Q: Near the start of this target's chain, an arginine holds its positive charge out at the edge of the binding site. What sits around it, and what meets it?

A: The target is a polymerase beta nucleotidyltransferase domain-containing protein from the Bacteroidota/Chlorobiota group, and the binder is a nanobody. Structures and verdicts alike are computed predictions, not laboratory measurements, so whether any of these designs really binds is unknown.

Q: Here are the two starting sequences, each numbered straight along its chain.
Target: MTKRKSEILSAITERLVKQFSPSKIYLFGSYAWGIPTKESDIDILILLSESIEPKARRAATAYKALRDFTDFPIDILVRTSEEFVPYSKVAATLHYKIANQGIVLYEE
Starting nanobody: QVQLQESGGGLVQAGGSLRLSCAASGNTLSNAIMGWYRQAPGKEREFVAAINENGRSNYADSVKGRFTISRDNAKNTVYLQMNSLKPEDTAVYYCASLIDYYWGQGTQVTVSS

The predicted pose of the binder on its target:
């Protein structure tokens, strides 16, 4: 029996929660405000309260933690509140769209 | 293998209310992210609302405060309560299991002025 994409996404979400202890995880992109297709990527933003790592290191850690999940492509952003909250209030930014139209996959 | 069937559409006067239902068969929706989309004639399908497995909901700006998405996992059903309807809300409304890409056939909502 082939696992559904939604079941695989739930497992991915659980692993990211264990890896980062995030405050929130958003689904964004076509699934949140567009018309998804069967080929649509899954776009995820992981929101942390804080981090001592540079942005690129955080994303690499996320991709490494998920390397055994190969069923579909996932695009991952990892941001702290300091990085996310100011832009989430500025119209015409991606962070604004995510904060207002993103689908919450996880919240502490 | 999931089939989604919308119901509850119809003709309503501006300012009125309708409640759409989306019944699923073939599998449970309890862990699914469910959404409502709509398509007016000559326009692209657009996002209306979504609800996650924990009951958190998100809405398009154009419907915030007027529409409410909800779910009843025991009935394997998702609802869209539409209040304060405007002629601009006229569209075919589609229910979807977003991640698994299951779509219903749509239900027509027509709001007359």
């Amino acid at each position: 029996m082939t696992k559904r994409k939604s079941e695989i996404l739930s497992a991915i979400t659980e692993r990211l929660v264990k890896q980062f202890s995030p405050s929130k995880i958003y689904l964004f992109g076509s699934y949140a405000w567009g018309i998804p297709t069967k080929e649509s990527d899954i776009d995820i933003l992981i929101l942390l309260s804080e981090s001592i790592e540079p942005k690129a290191r955080r994303a690499a850690t996320a991709y490494k933690a998920l390397r055994d999940f190969t069923d579909f492509p996932i695009d991952i952003l990892v941001r702290t509140s300091e990085e996310f909250v100011p832009y989430s209030k500025v119209a015409a930014t991606l962070h604004y769209k995510i904060a207002n139209q993103g689908i919450v996959l996880y919240e502490e | 293998q999931v089939q989604l069937q919308e119901s509850g559409g119809g003709l309503v006067q501006a300012g009125g209310s309708l409640r759409l239902s989306c019944a699923a068969s073939g599998n449970t929706l309890s862990n699914a992210i469910m959404g409502w989309y709509r398509q007016a004639p000559g326009k692209e399908r657009e996002f209306v609302a979504a609800i996650n497995e924990n009951g958190r909901s998100n809405y398009a700006d154009s419907v915030k405060g007027r529409f409410t998405i909800s779910r009843d996992n025991a009935k394997n059903t998702v609802y869209l309560q539409m209040n304060s309807l405007k002629p601009e809300d006229t569209a075919v409304y589609y229910c979807a299991s977003l991640i698994d890409y299951y779509w219903g056939q749509g239900t027509q909502v027509t709001v007359s002025s």

A: The arginine is the target's Arg4, and in the starting model the binder's Asp100 forms a salt bridge with it. Next to it, the binder's Ile99 sits among the target's Lys5, Ser6, Leu9 and Tyr31. Further along, the binder's Tyr101 lies against the target loop at Pro36 to Lys38, while its second loop faces the strand from Ile103 to Tyr106. This design is the first baseline.

Q: Take a variant with three edits: serine in place of Ala50, phenylalanine in place of Ile99 and phenylalanine in place of Tyr101. Ala50 touches the target's Ile103, and the other two make the contacts just described. Is binding to the target enhanced?

A: No, it is predicted to be diminished, and the baseline stays. The model gives no trustworthy placement for the three new side chains. Phenylalanine may be too bulky for the spot Ile99 fills, but the edits come together, so none can be singled out.

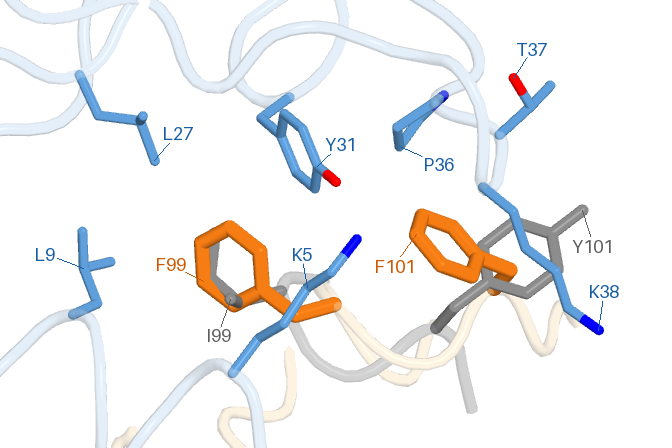
Phenylalanine in place of the binder's Ile99 and Tyr101, with the old side chains gray, the new ones orange and target residues including Leu9, Tyr31 and Pro36 blue. Each close-up shows one of several predicted models, with close polar atoms joined by dashes; some don't hold up in repeat predictions, and the text doesn't count them.

Q: Now a single edit, glutamate in place of Ala50, the small residue resting on the target's Ile103. Does it cost us anything in binding to the target?

A: Yes, a large predicted loss, and the baseline is unchanged. Again the new side chain has no reliable modelled position. The likely reason is that a larger, charged group is a poor match for a spot where a small nonpolar one met an isoleucine.

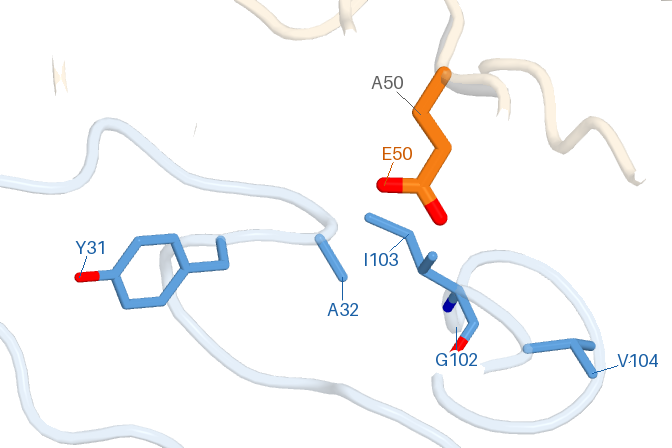
Glutamate in place of the binder's Ala50, laid onto the earlier design's pose near the target's Ile103 and Val104.

Q: Next, isoleucine in place of Leu98. The leucine only grazes the target's Tyr31 and Ile103. Does this edit reduce binding to the target?

A: No, the predictions say it increases it, and the variant becomes the baseline. Ile98 now rests firmly against the target's Tyr31, and the binder's Trp103 gains contact with the target's Ile35, although the binder's Tyr37 gives up a hydrogen bond to the backbone of the target's Gly34. The two side chains are equally greasy, so the difference probably lies in shape.

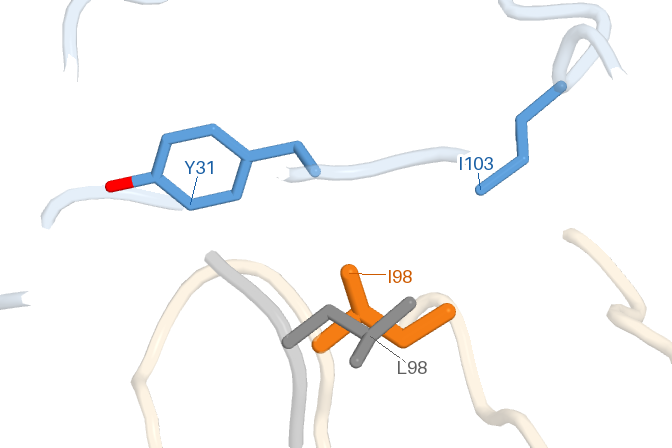
Isoleucine in place of the binder's Leu98, beside the target's Tyr31 and Ile103.

Q: Then serine in place of Leu29, in the binder's first loop. The leucine has no steady contact with the target. Is the variant a stronger or weaker binder than the baseline?

A: Stronger, by prediction, and it is carried forward. The backbone of Ser29 now hydrogen-bonds to the target's Ser6. A small polar residue plausibly suits this polar edge, near the target's Arg4 and Glu7, better than an idle greasy one.

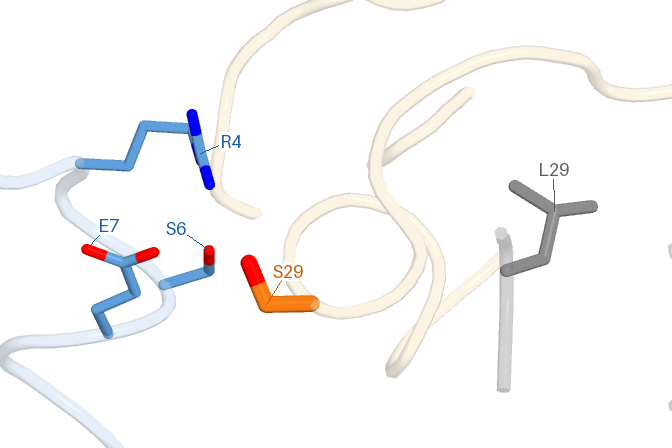
Serine in place of the binder's Leu29, with the old binder laid onto the new pose near the target's Arg4, Ser6 and Glu7.

Q: Two edits now: asparagine in place of Ser29, which has that backbone hydrogen bond to the target's Ser6, and isoleucine in place of Asn52, whose side chain hydrogen-bonds to the backbone of the target's Val104. Is binding enhanced?

A: No, it is predicted to be much diminished, and the baseline stays. Asn29 finds a hydrogen bond to the target's Glu7, but Ile52 merely brushes the target's Ile103 and Val104. The lost hydrogen bond at position 52 may contribute, though this pair cannot show which edit does the harm.

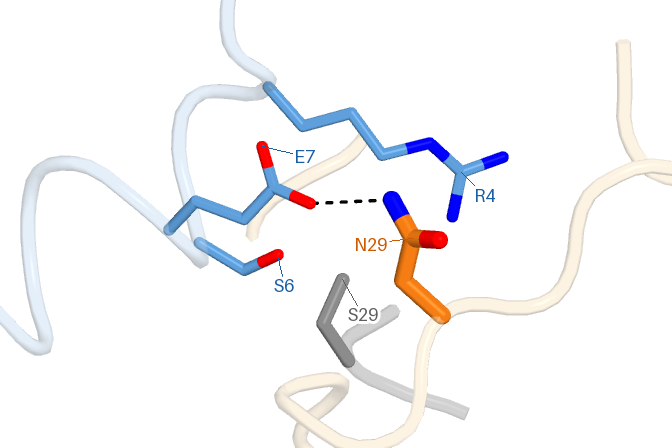
Asparagine in place of the binder's Ser29, near the target's Arg4, Ser6 and Glu7.

Q: What about position 52 alone, with leucine in place of Asn52 and its hydrogen bond to the backbone of the target's Val104? Does that cost us anything?

A: Yes, much of the predicted binding is lost, and the baseline is kept. Leu52 does lie against the target's Ile103 and Leu105, but the hydrogen bond goes, and the binder's Ile33 lets go of Ile103. A bulky greasy side chain seems unwelcome here, even with nonpolar neighbors to touch.

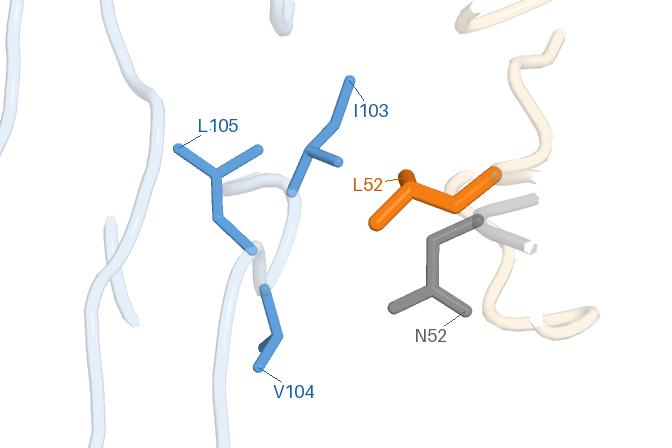
Leucine in place of the binder's Asn52, near the target's Ile103, Val104 and Leu105.

Q: Consider three edits: leucine in place of Ala32, valine in place of Ile33 and serine in place of Arg56. Ala32 has no steady target contact, and Ile33 rests on the target's Ile103. Arg56 touches Val104 and pairs with Glu107, but lies close to the like-charged Lys24, all on the target. Does this reduce binding?

A: Yes, the variant is predicted to bind less well, so the baseline stands. Leu32 reaches the target's Leu9, Val33 keeps to Ile103, and Ser56 still touches Val104 without the salt bridge. Losing that charge pair may hurt, but three edits at once leave the cause open.

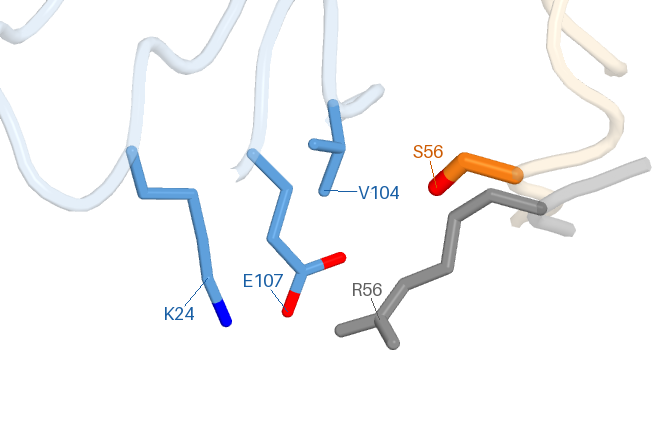
Serine in place of the binder's Arg56, near the target's Lys24, Val104 and Glu107.

Q: Separate one of them: leucine in place of Ala32, the residue with no steady target contact. Is this variant stronger or weaker than the baseline?

A: Weaker, according to the predictions, and it is not carried forward. Yet Leu32 again meets the target's Leu9, and the binder's Asp100 shows a salt bridge with Arg4 that the baseline model lacks. The contacts do not explain the drop.

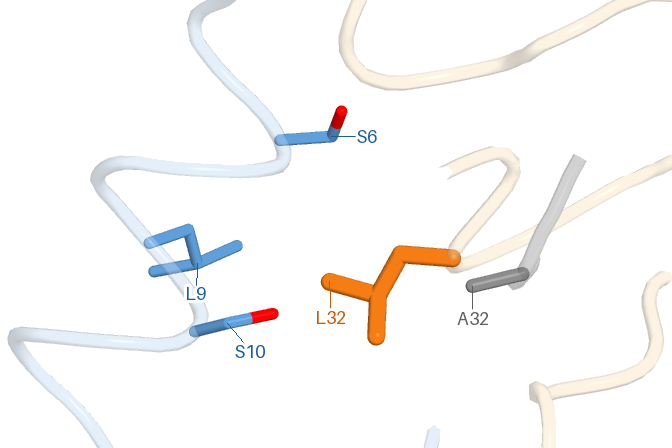
Leucine in place of the binder's Ala32, near the target's Ser6, Leu9 and Ser10.

Q: Now aspartate in place of Ser29, with its backbone hydrogen bond to the target's Ser6, together with tyrosine in place of Ile99, which sits among the target's Lys5, Ser6, Leu9 and Tyr31. Is binding enhanced?

A: No, a large predicted drop, and the baseline remains. Neither new side chain is placed with any confidence. Tyrosine is bigger and more polar than isoleucine, which may spoil the fit at position 99, but the aspartate could be at fault too.

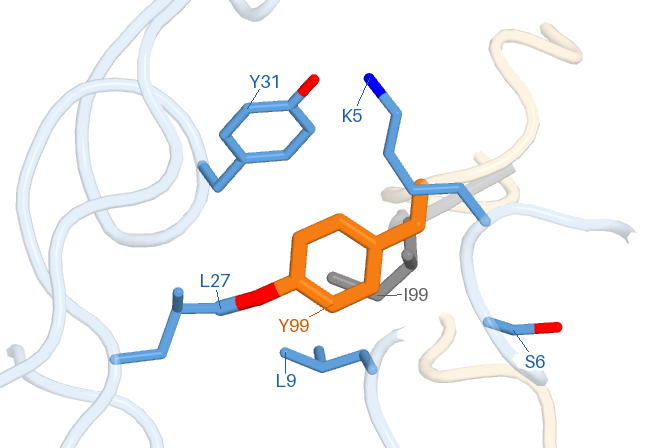
Tyrosine in place of the binder's Ile99, near the target's Lys5, Leu9, Leu27 and Tyr31.

Q: Three edits again: leucine in place of Ala32, serine in place of Arg56 and leucine in place of Tyr101. Ala32 and Arg56 are as before, and Tyr101 lies on the target's Pro36 and Thr37. Does the set cost us anything?

A: No cost: it is predicted to gain binding, and becomes the baseline. Leu32 meets the target's Leu9, Ser56 hydrogen-bonds to the backbone of Val104, and Leu101 spans Tyr31, Pro36, Thr37 and Lys38. A flexible greasy side chain may suit that mostly nonpolar patch. Leucine at 32 scores worse alone, so the gain depends on its companions, but their shares are unknown.

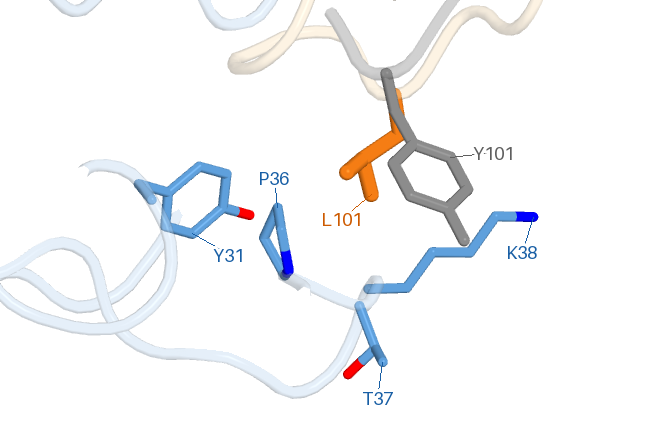
Leucine in place of the binder's Tyr101, near the target's Tyr31, Pro36, Thr37 and Lys38.

Q: Next, serine in place of Asn52, which hydrogen-bonds to the backbone of the target's Val104, and glutamate in place of Asp100, which pairs with Arg4 and hydrogen-bonds to Ser6 and to the backbone of Lys5 and Ser6. Does this pair of edits reduce binding?

A: No, the predictions have it increasing, and the variant is the new baseline. Ser52 only skims the target's Ile103 and Val104, while Glu100 retains the salt bridge and the hydrogen bonds. The binder's Leu32 also gains a backbone hydrogen bond to Ser6. Keeping the negative charge opposite Arg4 probably matters, but the gain cannot be divided between the edits.

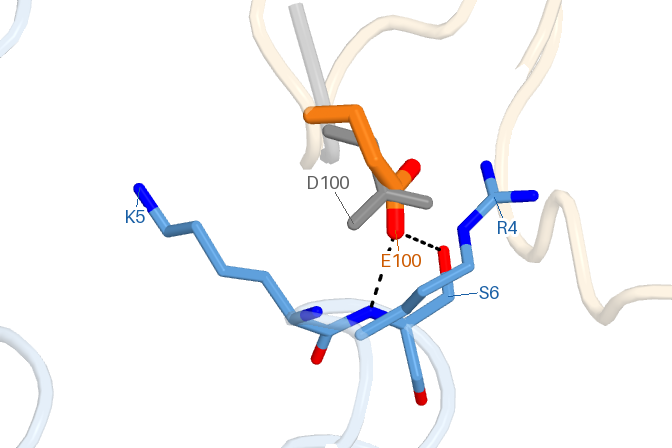
Glutamate in place of the binder's Asp100, near the target's Arg4, Lys5 and Ser6.

Q: Position 52 once more: aspartate in place of Ser52, which only skims the target's Ile103 and Val104. Stronger or weaker than the baseline?

A: Weaker, by a wide predicted margin, and the baseline holds. Asp52 just grazes the target's Val104, and the binder's Leu32 loses both its contact with Leu9 and its backbone hydrogen bond to Ser6. A negative charge with no partner, beside nonpolar residues, is the likely problem.

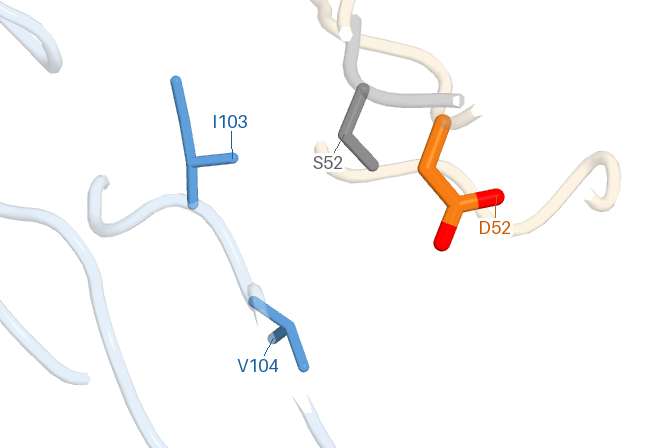
Aspartate in place of the binder's Ser52, near the target's Ile103 and Val104.

Q: Two edits that restore earlier residues: leucine in place of Ile98, which rests on the target's Tyr31, and aspartate in place of Glu100, which pairs with Arg4. Is binding enhanced?

A: No, it is predicted to be diminished, and the baseline stays. Leu98 slackens to a light touch on the target's Tyr31 and Pro36, whereas Asp100 keeps the salt bridge and hydrogen bonds. The weaker hold on Tyr31 is a plausible cause, though the edits are not separated here.

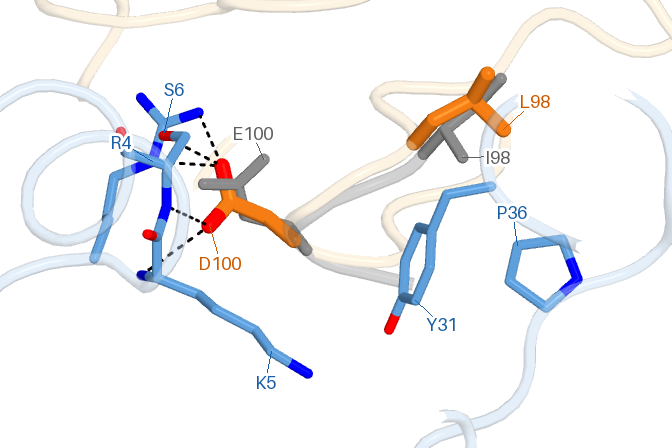
Aspartate in place of the binder's Glu100 and leucine in place of its Ile98, near the target's Arg4, Ser6, Tyr31 and Pro36.

Q: Then leucine in place of Ser56, which hydrogen-bonds to the backbone of the target's Val104, and glutamate in place of Asn58, whose side chain hydrogen-bonds to the backbone of Ala32 and Gln101. Any cost in binding?

A: Yes, a heavy predicted loss, and the baseline is retained. Leu56 still touches Val104, and Glu58 lies against Gly102 and Ile103, but the hydrogen bonds from both positions vanish. Losing them probably hurts, with the split between the edits unknown.

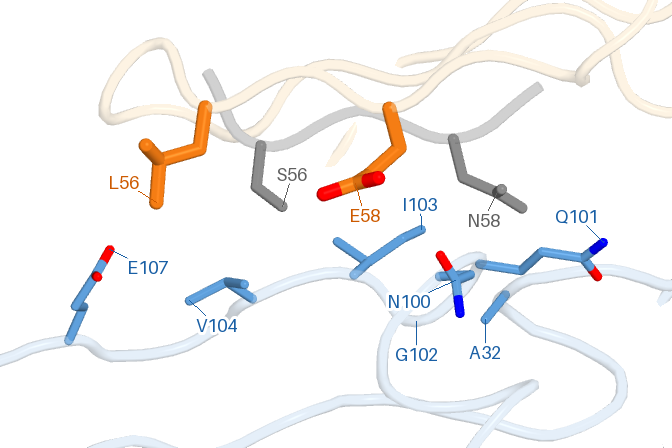
Glutamate in place of the binder's Asn58 and leucine in place of its Ser56, near the target's Ala32, Gln101, Gly102 and Val104.

Q: And asparagine in place of Ser56 alone, given that serine's hydrogen bond to the backbone of the target's Val104? Does it reduce binding?

A: Yes, the prediction is worse, and the baseline does not change. Asn56 touches Val104 without the hydrogen bond, and the binder's Asn54 loses its own bond to the same backbone. Although asparagine is polar too, its larger size may disturb the arrangement.

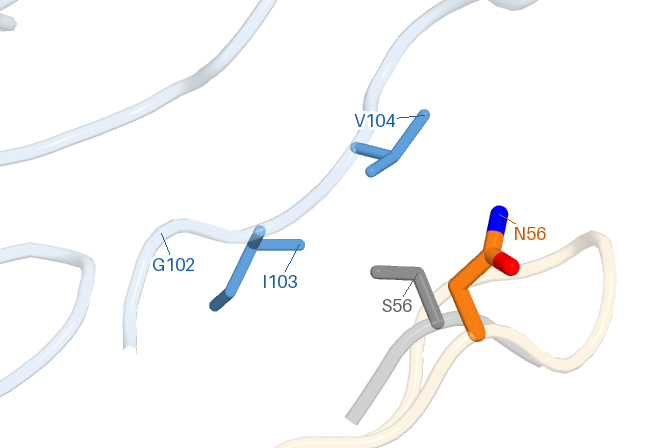
Asparagine in place of the binder's Ser56, near the target's Gly102, Ile103 and Val104.

Q: Finally for the first loop, asparagine in place of Ser30, which lightly touches the target's Arg4, Ser6 and Glu7. Stronger or weaker than the baseline?

A: Neither; it is predicted to be about on par, and the baseline is kept. The backbone of Asn30 hydrogen-bonds to Arg4, but the binder's Ile33 loses Ile103 and its Glu100 loses the bond to the backbone of Lys5. Gains and losses may roughly cancel.

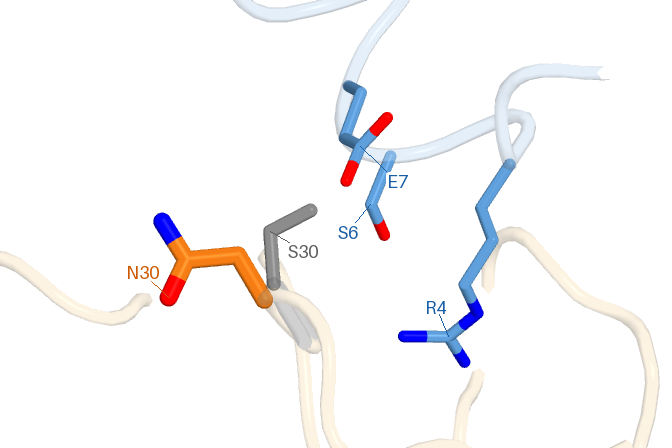
Asparagine in place of the binder's Ser30, near the target's Arg4, Ser6 and Glu7.

Q: Which design ends up as the overall best?

A: The one reached with serine at 52 and glutamate at 100, predicted to be far better than the start, with a confidently modelled interface.
Best design: QVQLQESGGGLVQAGGSLRLSCAASGNTSSNLIMGWYRQAPGKEREFVAAISENGSSNYADSVKGRFTISRDNAKNTVYLQMNSLKPEDTAVYYCASIIELYWGQGTQVTVSS

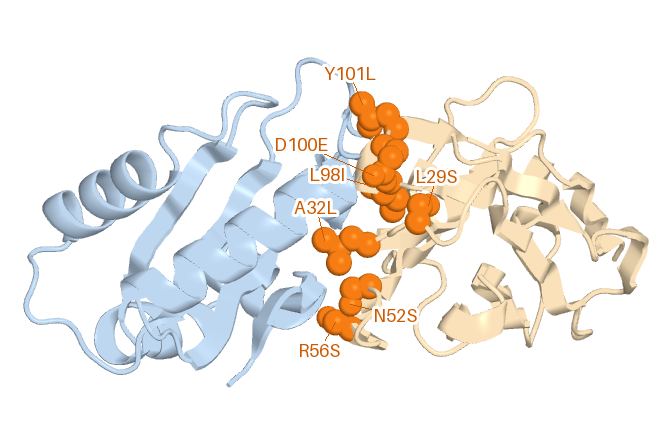
The whole complex of the final design, target pale blue and binder pale orange, with the side chains that differ from the start as orange spheres.

Q: So what does this target want from a binder?

A: The predictions favor a negative charge at binder position 100, facing the target's Arg4. Aspartate and glutamate both make the salt bridge, and glutamate belongs to the best design, though it was never tested alone. Beside it, isoleucine at 99 suits the pocket formed by Lys5, Leu9 and Tyr31; the variants with aromatic rings there all fall, always alongside other edits. Isoleucine at 98 is favored over leucine for its contact with Tyr31, and leucine at 101 looks good across Tyr31 and the Pro36 to Lys38 loop, though only as part of a set.

Q: And the binder's first two loops?

A: In the first, serine at 29 is favored over leucine, while leucine at 32 helps only in company. In the second, keep position 50 small and uncharged, and keep 52 small or polar but neutral: leucine and aspartate there each bring a large predicted loss. Serine at 56 and asparagine at 58 are worth keeping for their hydrogen bonds to the target's backbone. Above all, avoid bulk or unpaired negative charge against the Ile103 and Val104 strand.